# Nanobody substitutions against the NADH-quinone reductase subunit F of Flavobacteriales

The target is subunit F of the Na(+)-translocating NADH-quinone reductase from Flavobacteriales.

Target sequence: MEPLSQQDLHHLAMNHVGKELEKQGFEFIAINSQLKKHPQFVCVDKPTNTLHFVMVQAVTYPDNPADYDVLFMETFINHAKGKKAKVLFAGVGFANAEDFEKPILKNQDYILHYEGIKEIL

Starting nanobody, numbered straight along the chain: QVQLVESGGSLVQPGGSLRLSCAASGRTYILKKMGWFRQAPGKEREFVAAINWKGGSTNYADSAKGRFTLSRDNTKNTVYLQMNSLKPDDTAVYYCAAGFFYSLLSSEDGYIYWGQGTQVTVSS

The predicted pose of the binder on its target:
Amino acid sequence: MEPLSQQDLHHLAMNHVGKELEKQGFEFIAINSQLKKHPQFVCVDKPTNTLHFVMVQAVTYPDNPADYDVLFMETFINHAKGKKAKVLFAGVGFANAEDFEKPILKNQDYILHYEGIKEIL
Amino acid sequence: QVQLVESGGSLVQPGGSLRLSCAASGRTYILKKMGWFRQAPGKEREFVAAINWKGGSTNYADSAKGRFTLSRDNTKNTVYLQMNSLKPDDTAVYYCAAGFFYSLLSSEDGYIYWGQGTQVTVSS
């Protein structure tokens, strides 16, 4: 069986976060699913019509999904301020369901750890 | 933002054929793939077939290869599953699914939107 690639994990994380964004009433404007393309989502909060840039991070055990590159995020926040956009962050962690020391395999169960969307700006 | 509606499920005899349709409506421009999953009573939902918008790449489950053909009509935001040589083991509720990236065709976790399902029953 083949392991999930980093691009695959990124897509899984984006799908998980995207489901939550839709449930919260956001309208998607743009979706950028390539690795290192930011933000992953450009969306609008329909009640206020406020633009939101959503940064999504996918990591595997033992990395902490809440840990992001502080210097990059600061640069991105400055960009978002120029666009009058809010910045949201969502970290998603993955682990092999049977053995945390093994890679996560295609078409097998995995553990997903997710603490929700955080407002950064 | 996107709704999926399946149709075409029916009772058919073994060896028969059936064509399922799935129509997408709403903000369909965000979709990058569509596919079919099925769930037989007492079983977990399983992948059947999917197609993405990047070069029309398709993926079929082993149980569908050679018997089922997936096609797409972009002018109607619709995909079709032509099912031939149907067997009693094909009896299931068939669900249409759609996602916003080209990969992960065979994984349920790659899809964000789901239809209500259409029943296919293959019986003598």

All structures and binding outcomes below were computed by a model; none was measured in a laboratory.

## Phe100Tyr + Gly110Ile

Against the target, the Phe100Tyr + Gly110Ile variant was predicted to perform better than the starting design, so it became the template. Both positions lie in CDR3. Phe100 had packed against the target's Ile31 and Phe41; Tyr100 kept those contacts and added Phe28. Gly110, with no side chain to offer, had only grazed Asn15, whereas Ile110 packed against Leu12. Nearby, the binder's Leu105 picked up Leu4, Asp8 and Leu12, while Ser103 lost a hydrogen bond to His11. A likely reason is the added nonpolar surface, though the two substitutions were not separated.

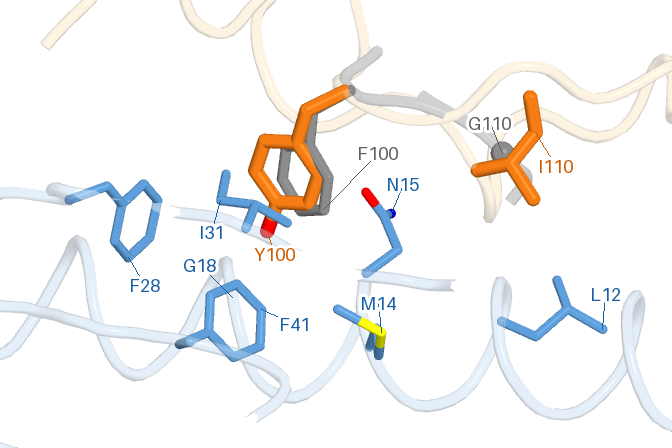
Close-up of Phe100Tyr + Gly110Ile, with the old side chains in gray, the new ones in orange and target residues, including Leu12, Phe28, Ile31 and Phe41, in blue. Throughout, dashed lines are the polar contacts of just the one model drawn; a bond that most other predictions lack is treated as absent in the text.

## Ile112Thr

The short version for Ile112Thr: likely better binding, by the model's estimate. The substitution was carried forward. Ile112, also in CDR3, had packed against the target's Gly18, Lys19 and Glu22. Thr112 gave up that packing and made a hydrogen bond to Asn15 instead. With Asn15, Lys19 and Glu22 all close by, this part of the target is largely polar, which probably suits a small hydroxyl-bearing side chain better than a purely greasy one.

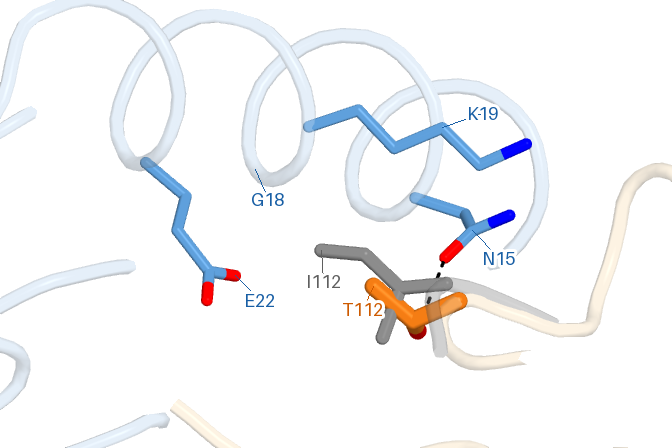
Close-up of Ile112Thr, with target residues Asn15, Gly18, Lys19 and Glu22.

## Arg27Asp + Tyr111Gln

Carrying Arg27Asp + Tyr111Gln, the binder was predicted to form a far weaker interaction with the target than the template did, and the template stayed as it was. Arg27, in CDR1, had formed a salt bridge with the target's Glu27, and its side chain had also hydrogen-bonded to the backbone of Phe28. Tyr111, in CDR3, had used its own backbone to hydrogen-bond to Asn15 and Lys19. The model could not place this variant reliably, so its new contacts cannot be read. Putting an acidic Asp near an acidic Glu plausibly swapped attraction for repulsion, but the share owed to Tyr111Gln is unknown.

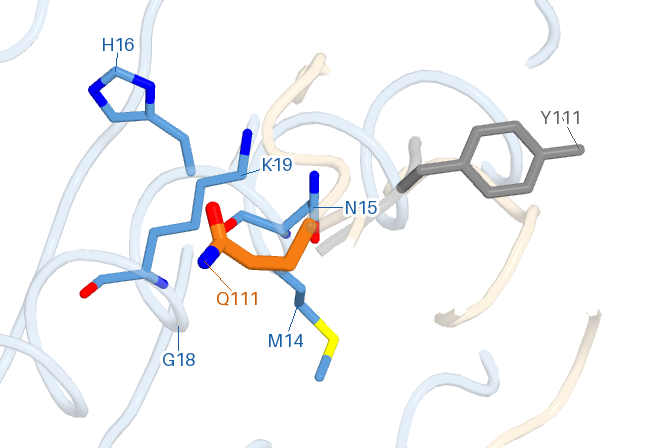
Close-up of Tyr111Gln, with the variant laid onto the earlier design's pose and target residues Asn15, Gly18 and Lys19 among those drawn.

## Gly99Thr

Against the target, the Gly99Thr variant was predicted to perform better than the template, and it took over that role. Residue 99 sits in CDR3 but had no steady contact with the target, either as Gly or as Thr. The one recorded gain was elsewhere: the binder's Thr112 now packed against Lys19. Thr is generally less flexible than Gly, so a steadier loop is possible, but the contacts do not establish the cause.

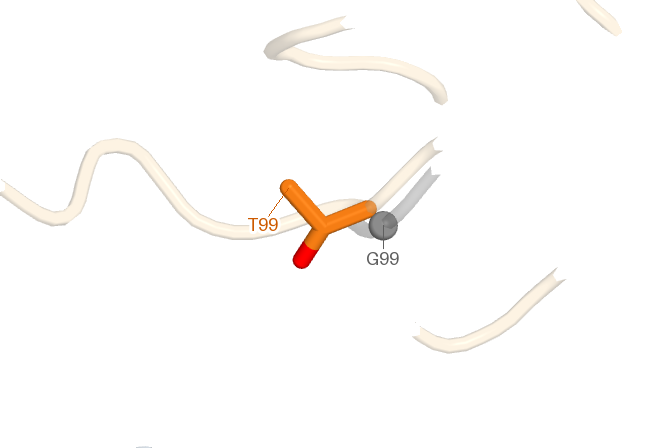
Close-up of Gly99Thr, where no target residue is close enough to be drawn.

## Tyr100Met + Phe101Gly

The short version for Tyr100Met + Phe101Gly: likely much worse binding, according to the model. The template was kept. These neighbors in CDR3 had covered two patches of the target: Tyr100 packed against Phe28, Ile31 and Phe41, and Phe101 against His11, Met14, Asn15 and Ser33. No reliable placement emerged for the variant. Gly removes the whole aromatic side chain at 101, a probable loss of packing, yet the pair cannot show how much Met contributed.

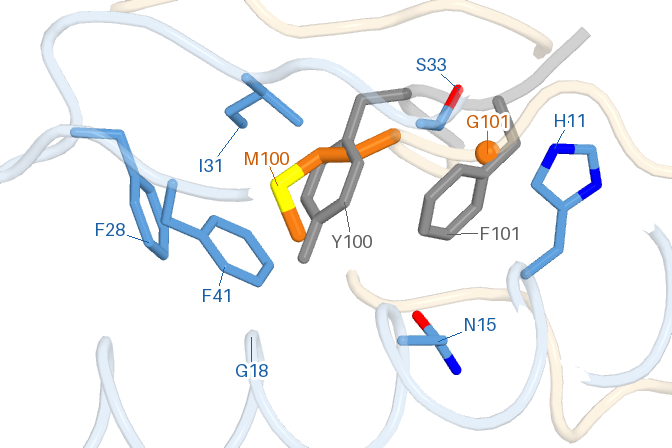
Close-up of Tyr100Met + Phe101Gly, with target residues including His11, Phe28, Ile31, Ser33 and Phe41.

## Ile30Leu + Tyr100Asn

Carrying Ile30Leu + Tyr100Asn, the binder was predicted to form an interaction with the target that roughly matched the template's. The template was not replaced. In CDR1, Ile30 had packed against the target's Ile31; Leu30 kept that contact and added Phe28. In CDR3, Asn100 kept only Ile31 of Tyr100's three partners, and Thr112 lost its packing on Lys19. The extra nonpolar contact from Leu30 may have offset the smaller side chain at 100, though only separate variants could confirm it.

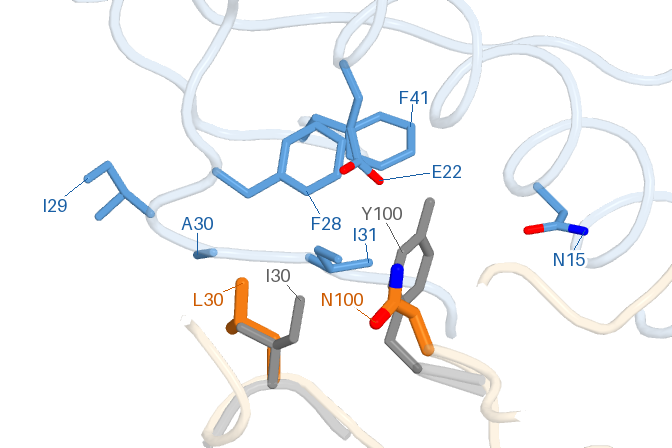
Close-up of Ile30Leu + Tyr100Asn, with target residues including Phe28, Ile31 and Phe41.

## Ile30Ser + Tyr111Phe

Against the target, the Ile30Ser + Tyr111Phe variant was predicted to perform far worse than the template, which therefore remained in place. Ser30 lost the packing against the target's Ile31, a contact that a small polar side chain is poorly suited to make. Phe111 still hydrogen-bonded to Asn15 through its backbone, and reached Lys19 the same way. Elsewhere, Arg27 lost its hydrogen bond to the backbone of Phe28, and Thr112 its packing on Lys19. The loss at position 30 may have mattered, but the two effects remain tangled.

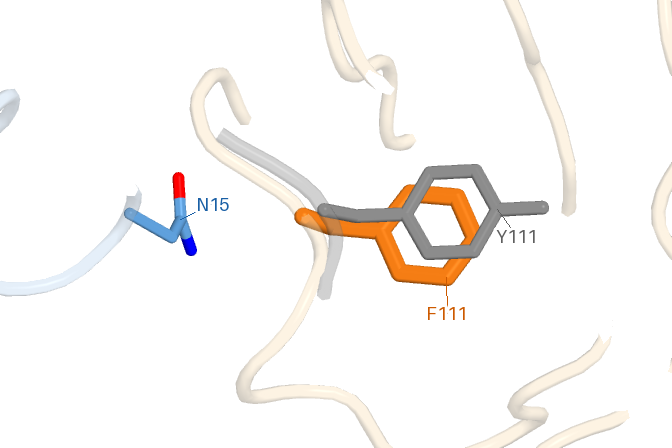
Close-up of Tyr111Phe, with target residue Asn15.

## Thr112Trp + Tyr113Arg

The short version for Thr112Trp + Tyr113Arg: likely much worse binding, as modeled. The template carried on unchanged. In CDR3, Thr112 had hydrogen-bonded to the target's Asn15 and packed on Lys19. The much bulkier Trp112 packed instead against Gly18, Phe28, Ile31 and Phe41. Tyr113 had hydrogen-bonded to and packed on Glu22; Arg113 replaced this with a salt bridge. Meanwhile, Gln1 in the framework lost hydrogen bonds to Glu22 and the backbone of Phe28, and Ile30 lost Ile31. Trp's size may have disturbed these neighbors, which the new contacts evidently did not repay in the prediction.

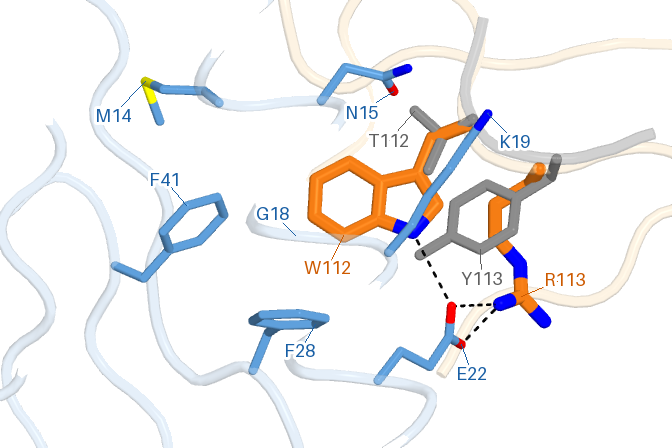
Close-up of Thr112Trp + Tyr113Arg, with target residues including Asn15, Lys19, Glu22, Phe28 and Phe41.

## Asp109Phe

Carrying Asp109Phe, the binder was predicted to form a far weaker interaction with the target than the template did, so the template held. Asp109, in CDR3, had made two hydrogen bonds, one from its backbone to Asn15 and one from its side chain to Tyr110. Phe109 kept the first and lost the second. Phe cannot hydrogen-bond through its side chain, which offers a simple explanation for a substitution tested alone.

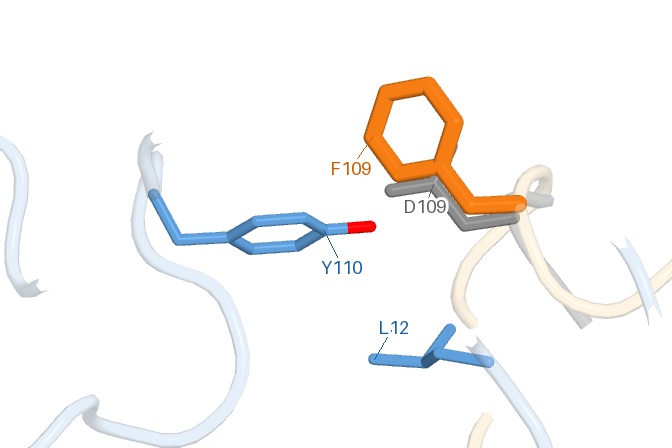
Close-up of Asp109Phe, with target residues Leu12 and Tyr110.

## Ser103Phe

Against the target, the Ser103Phe variant was predicted to perform far worse than the template, and it was not carried forward. Ser103, in CDR3, had made only marginal contact with the target's Asp8 and His11. Phe103 packed firmly on His11, yet this extra contact brought no predicted benefit. The contacts alone do not explain the result; the bulk of Phe may have been hard to accommodate.

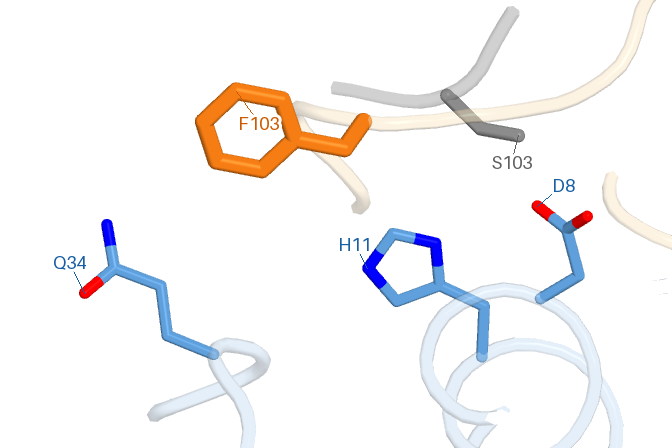
Close-up of Ser103Phe, with target residues Asp8, His11 and Gln34.

## Phe101Tyr

The short version for Phe101Tyr: likely much worse binding, if the model is right. The template was retained. Phe101 had packed against the target's His11, Met14, Asn15 and Ser33. Tyr101 kept His11 and Asn15 and added a hydrogen bond to the backbone of His11, but lost Met14 and Ser33. Other binder residues shifted too: Tyr100 gained a hydrogen bond to the backbone of Met14, Arg27 lost one to the backbone of Phe28, and Ile110 lost His11 and Leu12. The added hydroxyl probably fits poorly where plain Phe sat.

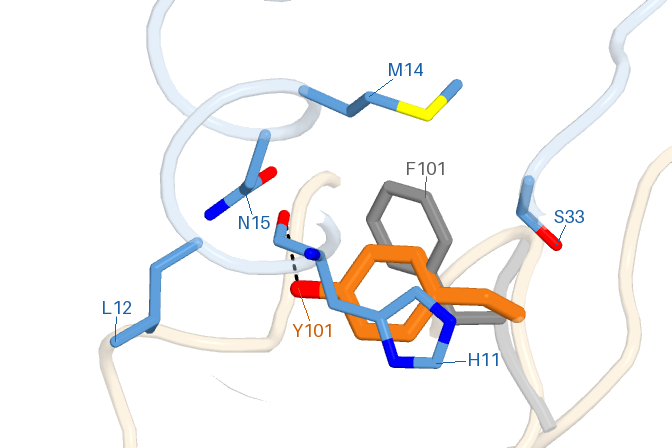
Close-up of Phe101Tyr, with target residues including His11, Met14, Asn15 and Ser33.

## Phe101Ser

Carrying Phe101Ser, the binder was predicted to form a far weaker interaction with the target than the template did. The template stayed. Ser101 hydrogen-bonded to and packed on His11, but lost Met14, Asn15 and Ser33. Ser103 gained packing on His11, while Ile110 lost it. The likely problem is size: Ser is too small to replace the broad nonpolar surface of Phe.

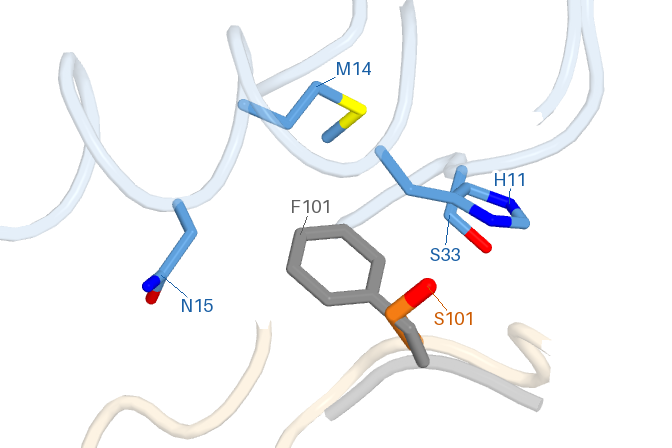
Close-up of Phe101Ser, with target residues His11, Met14, Asn15 and Ser33.

## Tyr29Arg + Tyr113Gly

Against the target, the Tyr29Arg + Tyr113Gly variant was predicted to perform far worse than the template, which was left as it stood. Tyr29, in CDR1, had only brushed the target's Phe28. Tyr113, in CDR3, had both hydrogen-bonded to and packed on Glu22. The variant had no dependable placement. Gly113 has no side chain with which to hold Glu22, a plausible part of the loss, but Tyr29Arg may also have contributed.

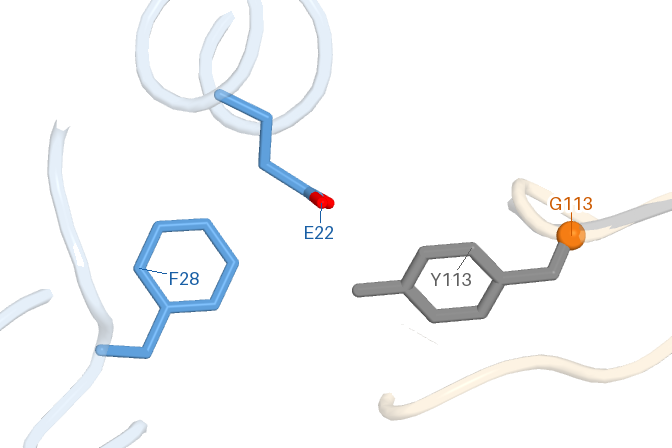
Close-up of Tyr113Gly, with the variant laid onto the earlier design's pose and target residues Glu22 and Phe28.

## Tyr100Asp + Thr112Glu

The short version for Tyr100Asp + Thr112Glu: likely much worse binding, in the model's view. The template did not change. Tyr100 had packed against the target's Phe28, Ile31 and Phe41, and Thr112 had hydrogen-bonded to Asn15 and packed on Lys19. The variant's position on the target was too uncertain to interpret. A charged Asp is a poor match for three nonpolar residues, which may explain part of the drop; the role of Glu112 is unresolved.

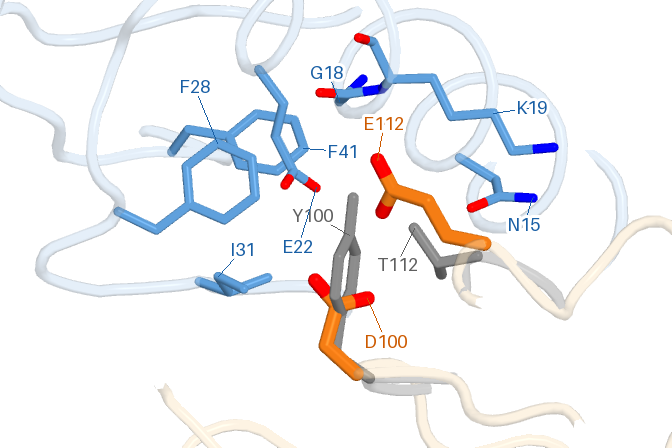
Close-up of Tyr100Asp + Thr112Glu, with the variant laid onto the earlier design's pose and target residues including Asn15, Lys19, Phe28, Ile31 and Phe41.

## Phe101Asn

Carrying Phe101Asn, the binder was predicted to form a far weaker interaction with the target than the template did, and the template was kept. Asn101 packed on His11 and hydrogen-bonded to its backbone, but lost Met14, Asn15 and Ser33. Ile110 also lost His11, Thr112 lost Lys19, and Ser103 gained packing on His11. The new hydrogen bond probably could not make up for the missing aromatic surface.

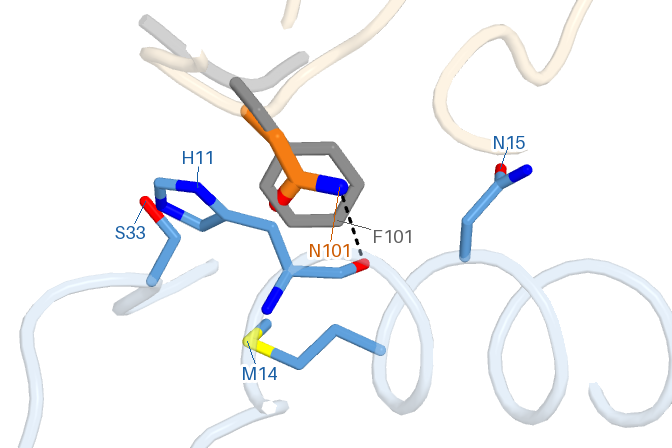
Close-up of Phe101Asn, with target residues His11, Met14, Asn15 and Ser33.

## Asp109Asn + Ile110His

Against the target, the Asp109Asn + Ile110His variant was predicted to perform far worse than the template, so neither substitution was adopted. Asn109 kept the backbone hydrogen bond to Asn15 but lost the side-chain one to Tyr110. His110 still packed on Leu12 but no longer on His11, and Leu105 lost Leu4. Losing Asp's negative charge and Ile's nonpolar surface may both have hurt; the pair does not say which mattered more.

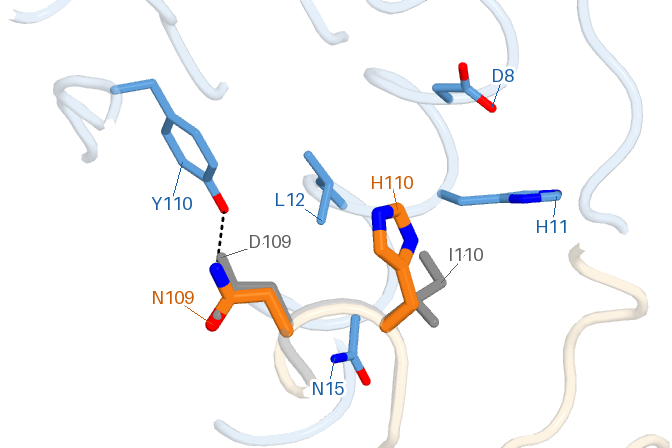
Close-up of Asp109Asn + Ile110His, with target residues Asp8, His11, Leu12, Asn15 and Tyr110.

## The final design

The best design carries Phe100Tyr, Gly110Ile, Ile112Thr and Gly99Thr, and was predicted to bind far better than the starting nanobody.

Final nanobody: QVQLVESGGSLVQPGGSLRLSCAASGRTYILKKMGWFRQAPGKEREFVAAINWKGGSTNYADSAKGRFTLSRDNTKNTVYLQMNSLKPDDTAVYYCAATYFYSLLSSEDIYTYWGQGTQVTVSS

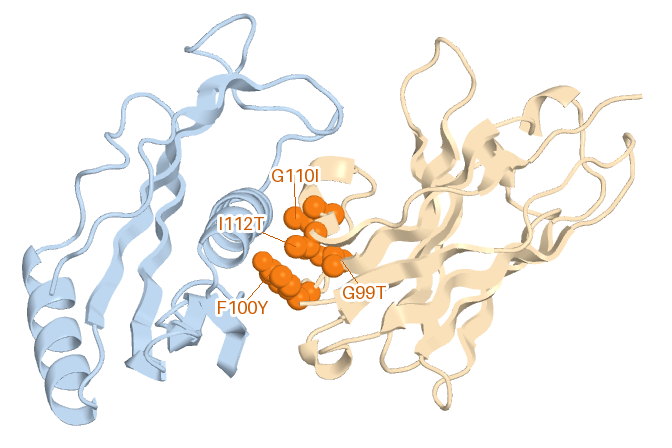
The whole final complex, with the target in pale blue, the binder in pale orange and the side chains that differ from the start as orange spheres.

## What this target wants from a binder

The predictions favor a CDR3 that presents nonpolar surface in the middle and polar groups toward its end. Position 101 gives the clearest lesson: keep Phe, packed among His11, Met14, Asn15 and Ser33. Tyr, Ser and Asn each fared far worse there on their own, even with new hydrogen bonds to His11.

Position 109 favors Asp, whose side chain reaches Tyr110; Phe alone was much worse, and Asn failed in a pair. Position 103 favors small Ser over bulky Phe. At 112, Thr beat Ile, while Trp and Glu appeared only in losing pairs. Thr at 99 helped for reasons the contacts leave open.

Other preferences are less certain because substitutions came together. Ile at 110 and Tyr at 100 arrived in one improved pair. Tyr100 faces Phe28, Ile31 and Phe41, yet Asn was tolerated there alongside Ile30Leu, so an aromatic may not be essential. A nonpolar side chain at 30 looks sensible against Ile31. Arg27 facing Glu27, and Tyr113 facing Glu22, are reasonable to keep, as is Tyr111, though none was tested alone.

What to avoid, on these predictions, is trimming or decorating Phe101, forcing bulk into position 103, or giving up Asp109. An added contact is no guarantee of a better binder.